# Tuning a nanobody against FT-interacting protein 7

The starting design was a 112-residue nanobody, modelled against FT-interacting protein 7 from Pentapetalae; the target sequence may represent a single domain.

Target: MNSTRSKVYFSPTLHYLRVHVIAAQDLVPSDKSRPPDPIVRVELGNQGRTTRPSSMKTINPEWNEELMYVAWEPFNENIVVSVEDKDEVIGRVLIPLRNVKRRVENAKLPDAQWFGLQKPSLVKDEGGRRKINSLVEFIFDLP

Starting design: EVQLVESGGGLVQAGGSLRLSCVASGIDIELYTLAWYRQPPGNERDWVATIVLDKTSYADSVKGRFTVSRDNAKNTLYLQMNSLEPEDTATYYCWDNENDIWGQGTLVTVSS

Folding the sequences together gives this model.
Amino acid sequence: MNSTRSKVYFSPTLHYLRVHVIAAQDLVPSDKSRPPDPIVRVELGNQGRTTRPSSMKTINPEWNEELMYVAWEPFNENIVVSVEDKDEVIGRVLIPLRNVKRRVENAKLPDAQWFGLQKPSLVKDEGGRRKINSLVEFIFDLP
Amino acid sequence: EVQLVESGGGLVQAGGSLRLSCVASGIDIELYTLAWYRQPPGNERDWVATIVLDKTSYADSVKGRFTVSRDNAKNTLYLQMNSLEPEDTATYYCWDNENDIWGQGTLVTVSS
């Protein structure tokens, strides 16, 4: 065998996170005079991707669209989800990547989960609460 | 300061039932995404169930046997576990998604 120096790779194993953006429910439009035209922006670190608009303008949209990201151990980053209506954020949720179960090869896809969206406003009501009137449904698949 | 405290764990025979509680302080659980996770001995933490508003979601392994619910007056999250199996043996944690806060856990042991 040739004794030439071989390359040494020090990078950890790449992981591919698939985010299946299924649906949302009870969205609050940015402009009450018109139906919303929502998209979902999902960010992991400096990786940002969006869904296409849903086929129907509704407060209960379905996207059923997969977005793909590269992840590295340790999984210290949050998945940042923003639901946008005409370039305005109408709901946001953060999901710690470390809480996403790793899927064993050939296993069934993980179950879908609903999450409550927070309003992006920094001002809380007098009770100190942010209303989470809107929900979003995902599958997170991290082989 | 947000705190979550689990209780109700213990030893139970297979086929039995147990109800876990998670008492919250510093948040109003009615409006938050809350979840149960479990960590079997020597394994990673696995998602069990989530409740938010009128929606509940369950891992496939517990559907039909476990029920997540809440009592807003007591600011308490519950996990009703029926038809327990030895594979359900784990430390059970409640989790608040919004603040990314975990409880200390409560141990459930299911004997065969």
């Amino acid at each position: 065998m040739n004794s030439t120096r071989s390359k040494v790779y020090f990078s950890p194993t790449l992981h591919y996170l698939r985010v299946h953006v299924i649906a949302a429910q009870d969205l609050v439009p940015s402009d009450k005079s018109r139906p919303p035209d929502p998209i979902v922006r999902v960010e992991l670190g400096n990786q940002g991707r969006t869904t296409r608009p849903s086929s129907m303008k509704t407060i209960n949209p379905e996207w059923n669209e997969e977005l793909m990201y590269v992840a590295w151990e340790p999984f210290n980053e949050n998945i940042v989800v923003s639901v946008e209506d005409k370039d305005e954020v109408i709901g946001r949720v953060l999901i710690p990547l470390r809480n996403v179960k790793r899927r064993v090869e050939n296993a069934k896809l993980p179950d879908a989960q609903w999450f409550g969206l927070q309003k992006p406003s920094l001002v809380k009501d007098e009770g100190g609460r942010r209303k989470i009137n809107s929900l979003v449904e995902f599958i997170f698949d991290l082989p | 300061e947000v705190q979550l405290v689990e209780s109700g764990g213990g030893l139970v025979q297979a086929g039995g039932s147990l109800r876990l509680s998670c008492v919250a302080s510093g948040i109003d659980i009615e409006l938050y995404t809350l979840a149960w996770y479990r960590q079997p001995p020597g394994n990673e933490r696995d998602w069990v169930a989530t409740i938010v508003l009128d929606k509940t979601s369950y891992a496939d392994s517990v559907k039909g046997r476990f029920t997540v619910s809440r009592d807003n007056a007591k600011n308490t999250l519950y996990l009703q576990m029926n038809s327990l199996e030895p594979e359900d043996t784990a430390t059970y944690y409640c989790w608040d998604n919004e603040n990314d806060i975990w409880g200390q856990g409560t141990l459930v042991t299911v004997s065969s």

Residues are numbered sequentially along each chain, without an antibody numbering scheme. All structures and binding changes described here were computed from predicted interfaces, and none was measured.

The nanobody used all three of its complementarity-determining regions (CDRs). In CDR1, D28 and L31 met R129 in a target loop, while T33 reached the target strand carrying W114, F115 and G116. CDR2 lay against that strand and target N133 and L135. CDR3 covered target P96 and the helical residues R98 and N99. The framework also took part, with W47 against target D111 and Q113, and D46 in a salt bridge with target K101.

## Trial 1: L53->P/N97->D

In CDR2, L53 rested against target N133 and L135. In CDR3, N97 made a hydrogen bond to the backbone of target L94.

The predicted effect of the two substitutions was strongly negative, and the model could not place the nanobody reliably. Proline restricts the backbone, and aspartate lacks the amide with which asparagine donates hydrogen bonds, so either could have been responsible. The starting design remained the current lead.

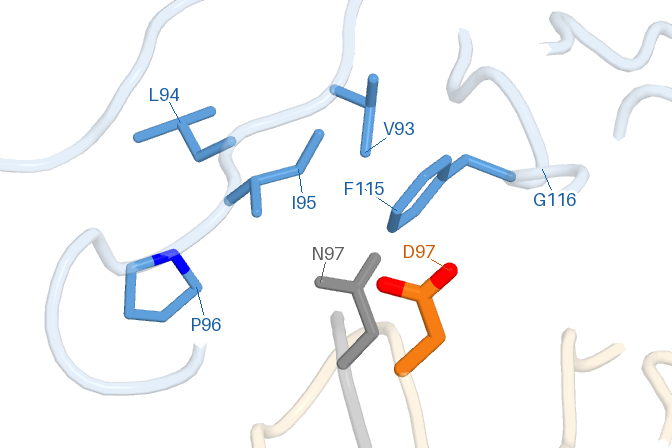
N97->D near target L94, P96 and F115, with the old side chain gray, the new one orange and target residues blue. Here and below, any dashes link polar atoms that lie close in one sampled model; the description keeps to bonds found in a majority of the models.

## Trial 2: L31->W

The CDR1 residue L31 lay against R129 in the target loop.

With tryptophan there, the design was predicted to bind more tightly, and it became the current lead. W31 contacted target R130 and formed a backbone-to-backbone hydrogen bond with target I132. L53 shifted from target N133 to I132, and D28 lost its salt bridge with target R129. A broad aromatic ring suits the long side chain of arginine, and it may have settled CDR1 where the two backbones could pair.

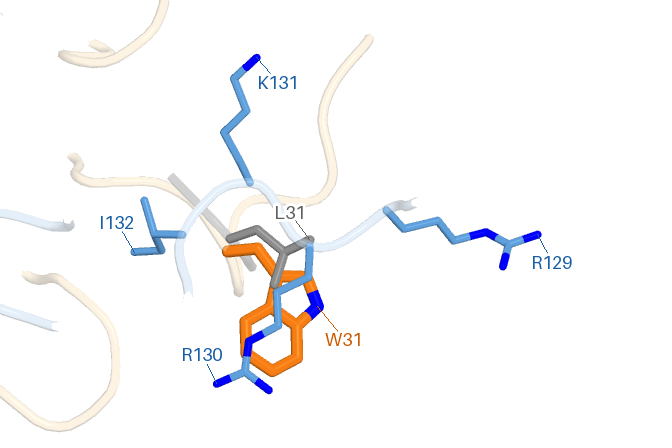
L31->W beside target R129, R130, K131 and I132.

## Trial 3: V52->I/L53->I

These CDR2 neighbours shared a hydrophobic patch, V52 touching target W114, F115 and L135, and L53 touching target I132 and L135.

Binding was predicted to be much weaker, and no dependable complex emerged. Both positions stayed hydrophobic, so shape was the likelier problem: one side chain grew, and the other now branched closer to the backbone. Neither substitution was kept.

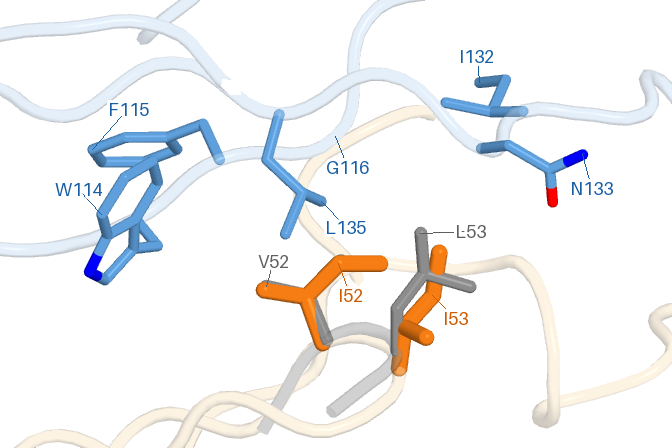
V52->I/L53->I among target W114, F115, I132 and L135.

## Trial 4: V52->I

This time only V52, seated against target W114, F115 and L135, was replaced.

The predicted effect was again strongly negative, leaving the lead unchanged. I52 kept valine's partners and added target G116, while L53 slipped from target I132 to N133 and Y32 lost target K131. More contact at one position therefore did not ensure a better interface. In these surroundings, the extra carbon may have displaced neighbouring residues.

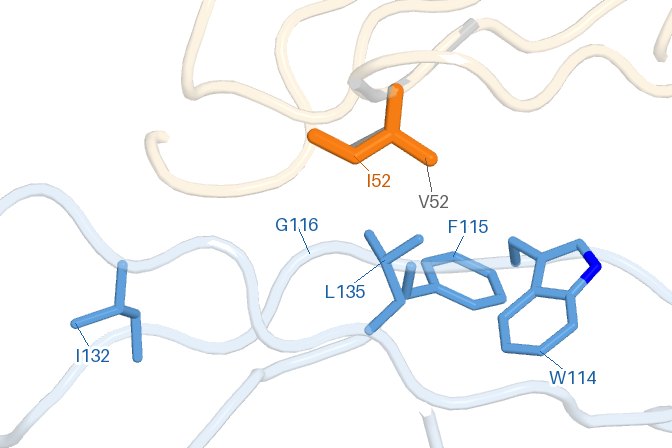
V52->I facing target W114, F115, G116 and L135.

## Trial 5: T33->S/V52->I

In CDR1, T33 touched target F115 and hydrogen-bonded to the backbone of target G116. V52 leaned on the same F115, along with target W114 and L135.

This pair was predicted to bind more tightly and became the current lead. S33 kept the bond to G116 but no longer touched F115, while I52 spanned target W114, F115, G116, I132 and L135. D28 recovered its salt bridge, and framework Y37 and E44 gained hydrogen bonds to target Q113 and the R102 backbone, although S57 lost its bond to the target W114 backbone.

The only difference from trial 4 was T33->S. Removing threonine's methyl group probably made room for isoleucine while preserving the hydroxyl. Serine was never tested beside V52, so its value alone is unknown.

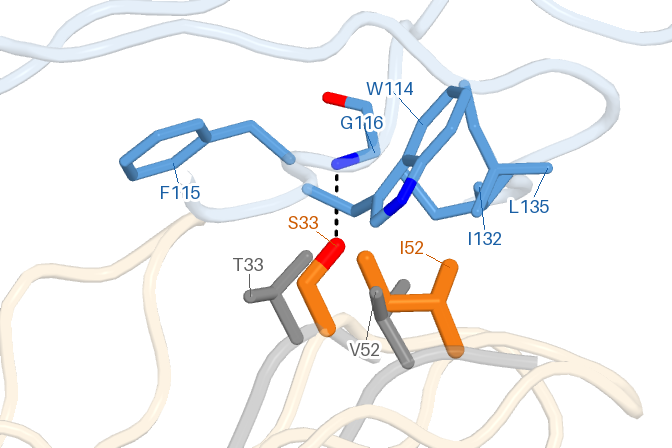
T33->S/V52->I near target F115, G116, I132 and L135.

## Trial 6: L34->I/D54->T

Neither L34 in CDR1 nor D54 in CDR2 made lasting contact with the target.

The predicted effect was positive, and both substitutions entered the current lead. The new residues also stayed off the target, though W95 gained contact with target P96. The contacts offer little explanation; one or both changes may have adjusted how the loops were supported.

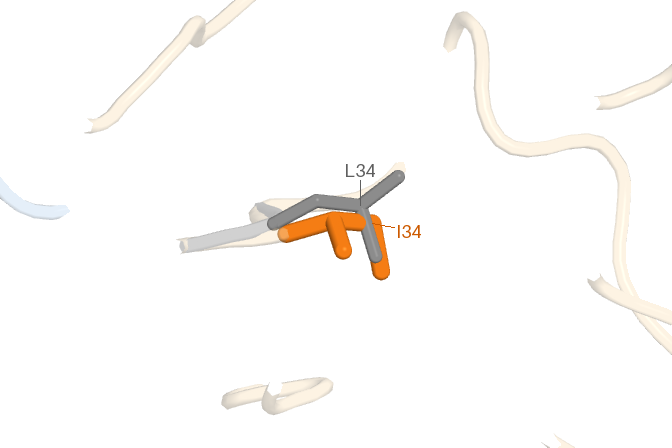
L34->I, with no target residue close enough to be drawn.

## Trial 7: S33->R/D100->H

S33 supplied the hydrogen bond to the target G116 backbone. In CDR3, D100 lay against target P96, formed a salt bridge with target R98 and hydrogen-bonded to target N99.

The variant was predicted to bind far more weakly and was discarded. Its placement was too uncertain to assign contacts. Arginine may have been too large for the space beside I52, and histidine could not supply a negative charge for target R98.

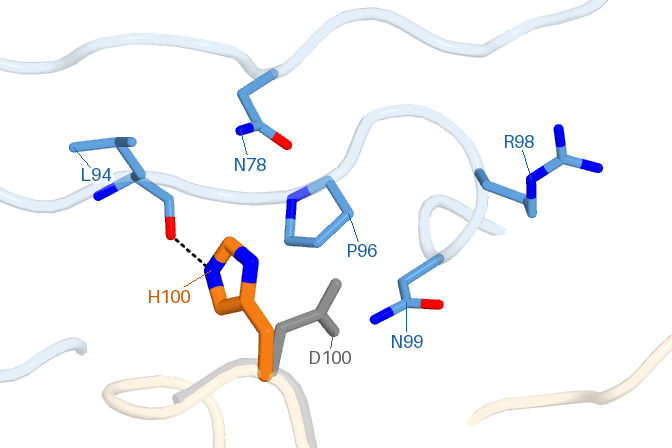
D100->H near target P96, R98 and N99.

## Trial 8: Y32->F/D100->S

Y32 in CDR1 rested on target K131, while D100 engaged target P96, R98 and N99.

A large negative effect was predicted, so the lead stood. F32 only grazed target R130 and I132, and S100 had no persistent partner. W31 lost target R129 and R130 as well as a backbone bond to target K131. Because both CDR1 and CDR3 were disturbed, the cost could not be divided between the missing hydroxyl and the missing charge.

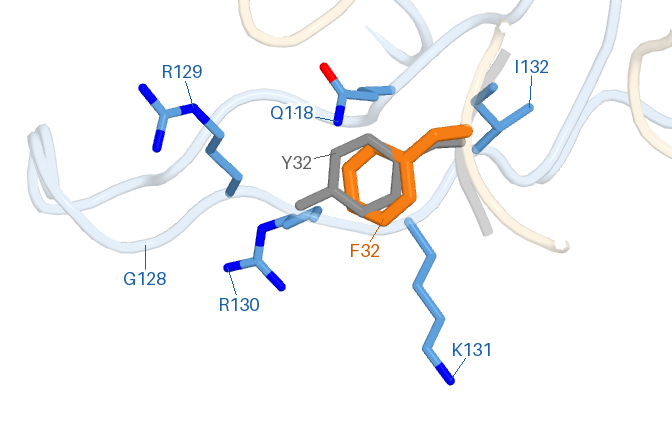
Y32->F beside target R129, R130, K131 and I132.

## Trial 9: Y32->R/I52->V

Y32 touched target K131, and I52 covered target W114, F115, G116 and L135.

Predicted binding fell sharply, and the pair was dropped. R32 merely brushed target Q118 and I132, V52 retained only target W114 and L135, and the hydrogen bonds from Y37 and E44 disappeared. Arginine may have been repelled by the basic target loop, while valine beside the small S33 may have left a gap.

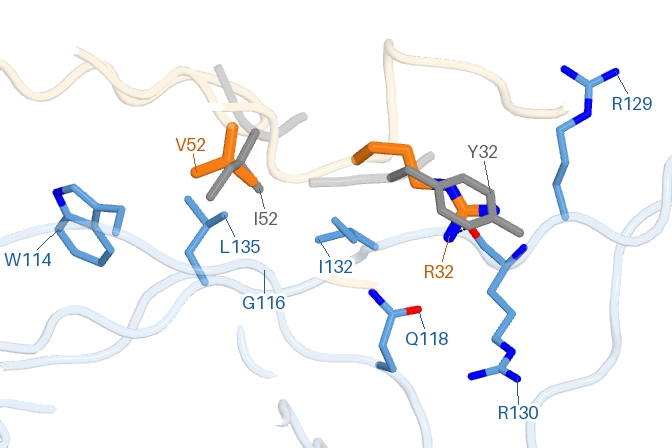
I52->V/Y32->R near target W114, R129, R130, I132 and L135.

## Trial 10: S33->T/I52->V

These substitutions restored the starting residues where S33 bonded to target G116 and I52 covered target W114, F115, G116 and L135.

The reversion was predicted to bind much more weakly and was not kept. T33 regained target F115, and V52 lost target G116. Salt bridges from D60 and K63 to target K108 and D111 returned, as did the S57 hydrogen bond, but the Y37 and E44 bonds were lost. In agreement with trial 5, serine with isoleucine appeared to seat the whole nanobody more favorably.

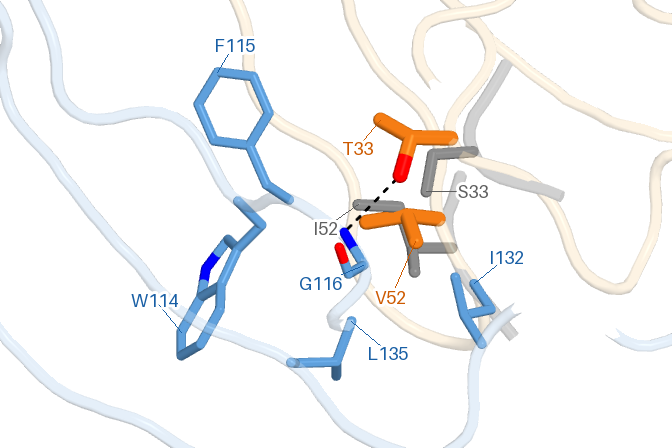
I52->V/S33->T facing target W114, F115, G116 and L135.

## Trial 11: T50->G/D100->G

T50 in CDR2 lightly touched target Q113 and W114, and D100 held target P96, R98 and N99.

The predicted effect was negative and large, and the lead was retained. Neither glycine kept a stable contact, and W31 lost target R129, R130 and its backbone bond to target K131. Besides removing side chains, the glycines may have loosened the loops, which could account for changes as far away as CDR1.

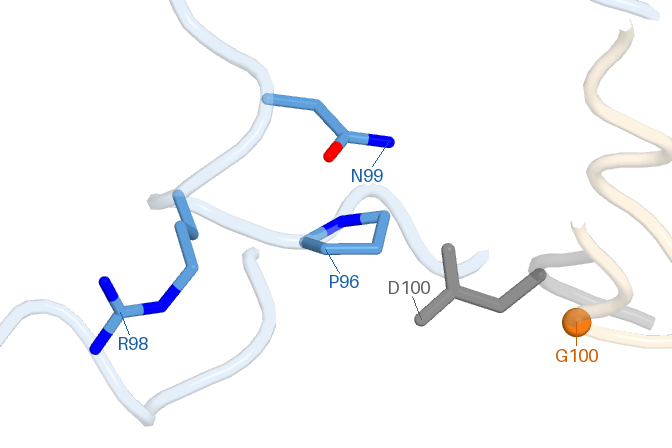
D100->G near target P96, R98 and N99.

## Trial 12: L53->F

In the current lead, L53 fitted against target I132, N133 and L135.

Phenylalanine gave far weaker predicted binding and was rejected. F53 touched only target N133, and W31 lost its backbone bonds to target K131 and I132. The rigid ring probably could not fit where leucine had, and so disturbed the adjacent pairing between CDR1 and the target loop.

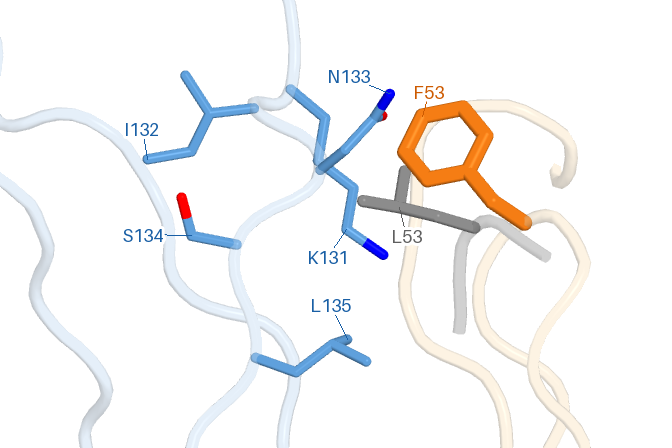
L53->F beside target I132, N133 and L135.

## Trial 13: W31->D/N97->L

W31 lay against target R129 and R130 and paired its backbone with target K131 and I132. N97 hydrogen-bonded to the target L94 backbone.

This design was predicted to bind more weakly and did not replace the lead. D31 only skimmed the target loop and Q118, forming no salt bridge despite the nearby positive charges. L97 lost the L94 bond but touched target I95 and N99, bonding to the latter through its own backbone. Those new contacts apparently fell short of compensating.

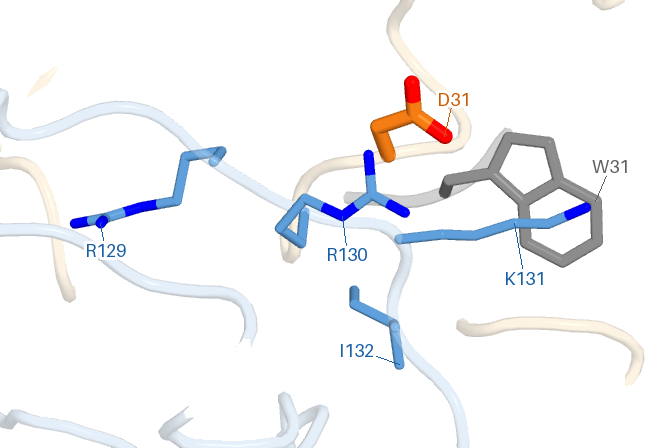
W31->D beside target R129, R130, K131 and I132.

## Trial 14: W31->D/D100->G

Here the replacement of W31, which gripped the target loop from R129 to I132, was combined with that of D100, the partner of target P96, R98 and N99.

The predicted effect was negative, and neither substitution was carried forward. D31 kept only the backbone bond to target I132, and G100 had no lasting contact. Again, an opposite charge seemed a poor replacement for tryptophan's surface. The setback was smaller than in trial 11, so that larger loss could not simply be attributed to D100->G.

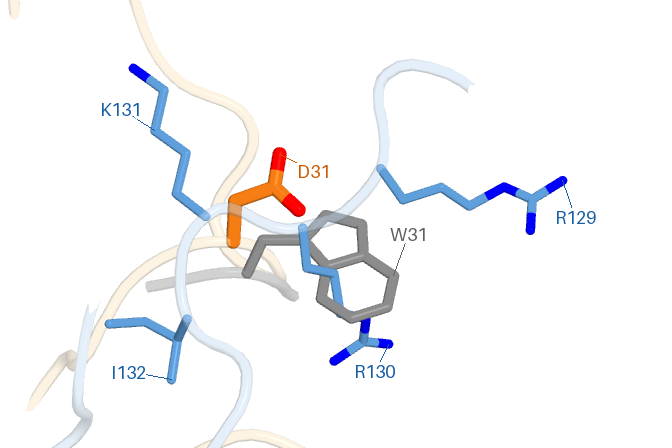
W31->D near the target loop residues R129 to I132.

## Trial 15: E98->Y/D100->G

Both original residues were acidic and belonged to CDR3. E98 touched target Q118, K131 and I132, while D100 met target P96, R98 and N99.

Much weaker binding was predicted, with no trustworthy arrangement of the two proteins, and the lead was unchanged. Losing negative charge against a basic surface was a plausible cause, as was the bulk of tyrosine.

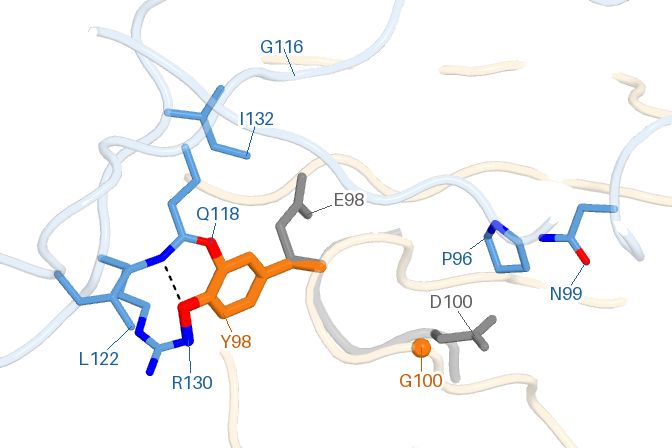
E98->Y/D100->G near target P96, N99, Q118, R130 and I132.

## Trial 16: Y32->F/L53->F

Y32 lay against target K131, and L53 against target I132, N133 and L135.

The pair had a strongly negative predicted effect and was set aside. F32 touched target R129 and K131, but F53 again reached only target N133, and W31 lost its backbone bonds. L53->F alone had produced this pattern in trial 12, so the result said little about Y32->F.

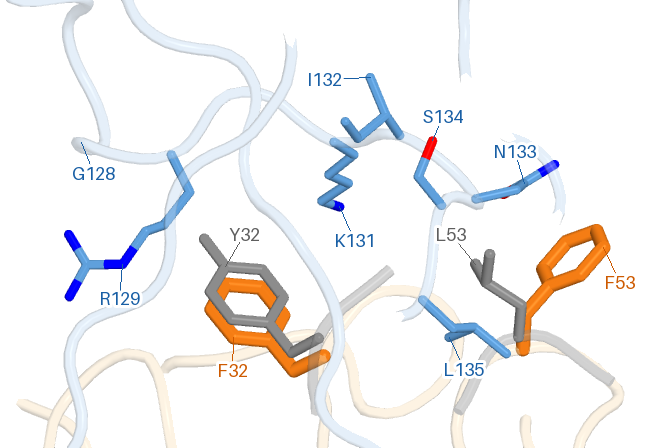
L53->F/Y32->F near target R129, K131, N133 and L135.

## The final design and what the target favors

The best design was the lead from trial 6, carrying L31->W/T33->S/L34->I/V52->I/D54->T. Its interface was modelled with confidence, and it was predicted to bind much more tightly than the starting design.

Final design: EVQLVESGGGLVQAGGSLRLSCVASGIDIEWYSIAWYRQPPGNERDWVATIILTKTSYADSVKGRFTVSRDNAKNTLYLQMNSLEPEDTATYYCWDNENDIWGQGTLVTVSS

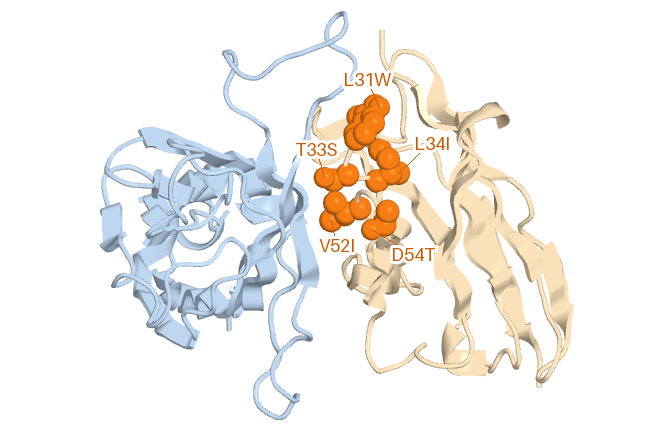
The final complex, with the target pale blue, the nanobody pale orange and side chains that differ from the start shown as orange spheres.

The predictions favor a broad aromatic side chain at binder position 31, lying against target R129 and R130 while its backbone pairs with target K131 and I132. On the hydrophobic patch formed by target W114, F115, I132 and L135, they favor closely fitted aliphatic residues: leucine at 53, and isoleucine at 52 provided that position 33 is serine, a small hydrogen-bonding partner for target G116. I34 and T54 were favored together without touching the target.

Binder Y32, N97, E98 and D100 are best retained, although none was changed alone. They offer an aromatic ring to target K131, an amide to the target L94 backbone, and acidic groups near target K131 and R98. The framework contacts of Y37, E44, D46 and W47 went untested. The predictions argue against a ring at 53, isoleucine at 52 beside threonine at 33, and, less directly, against arginine at 32 or 33, removing the CDR3 acids, or trading the tryptophan at 31 for a small acidic residue.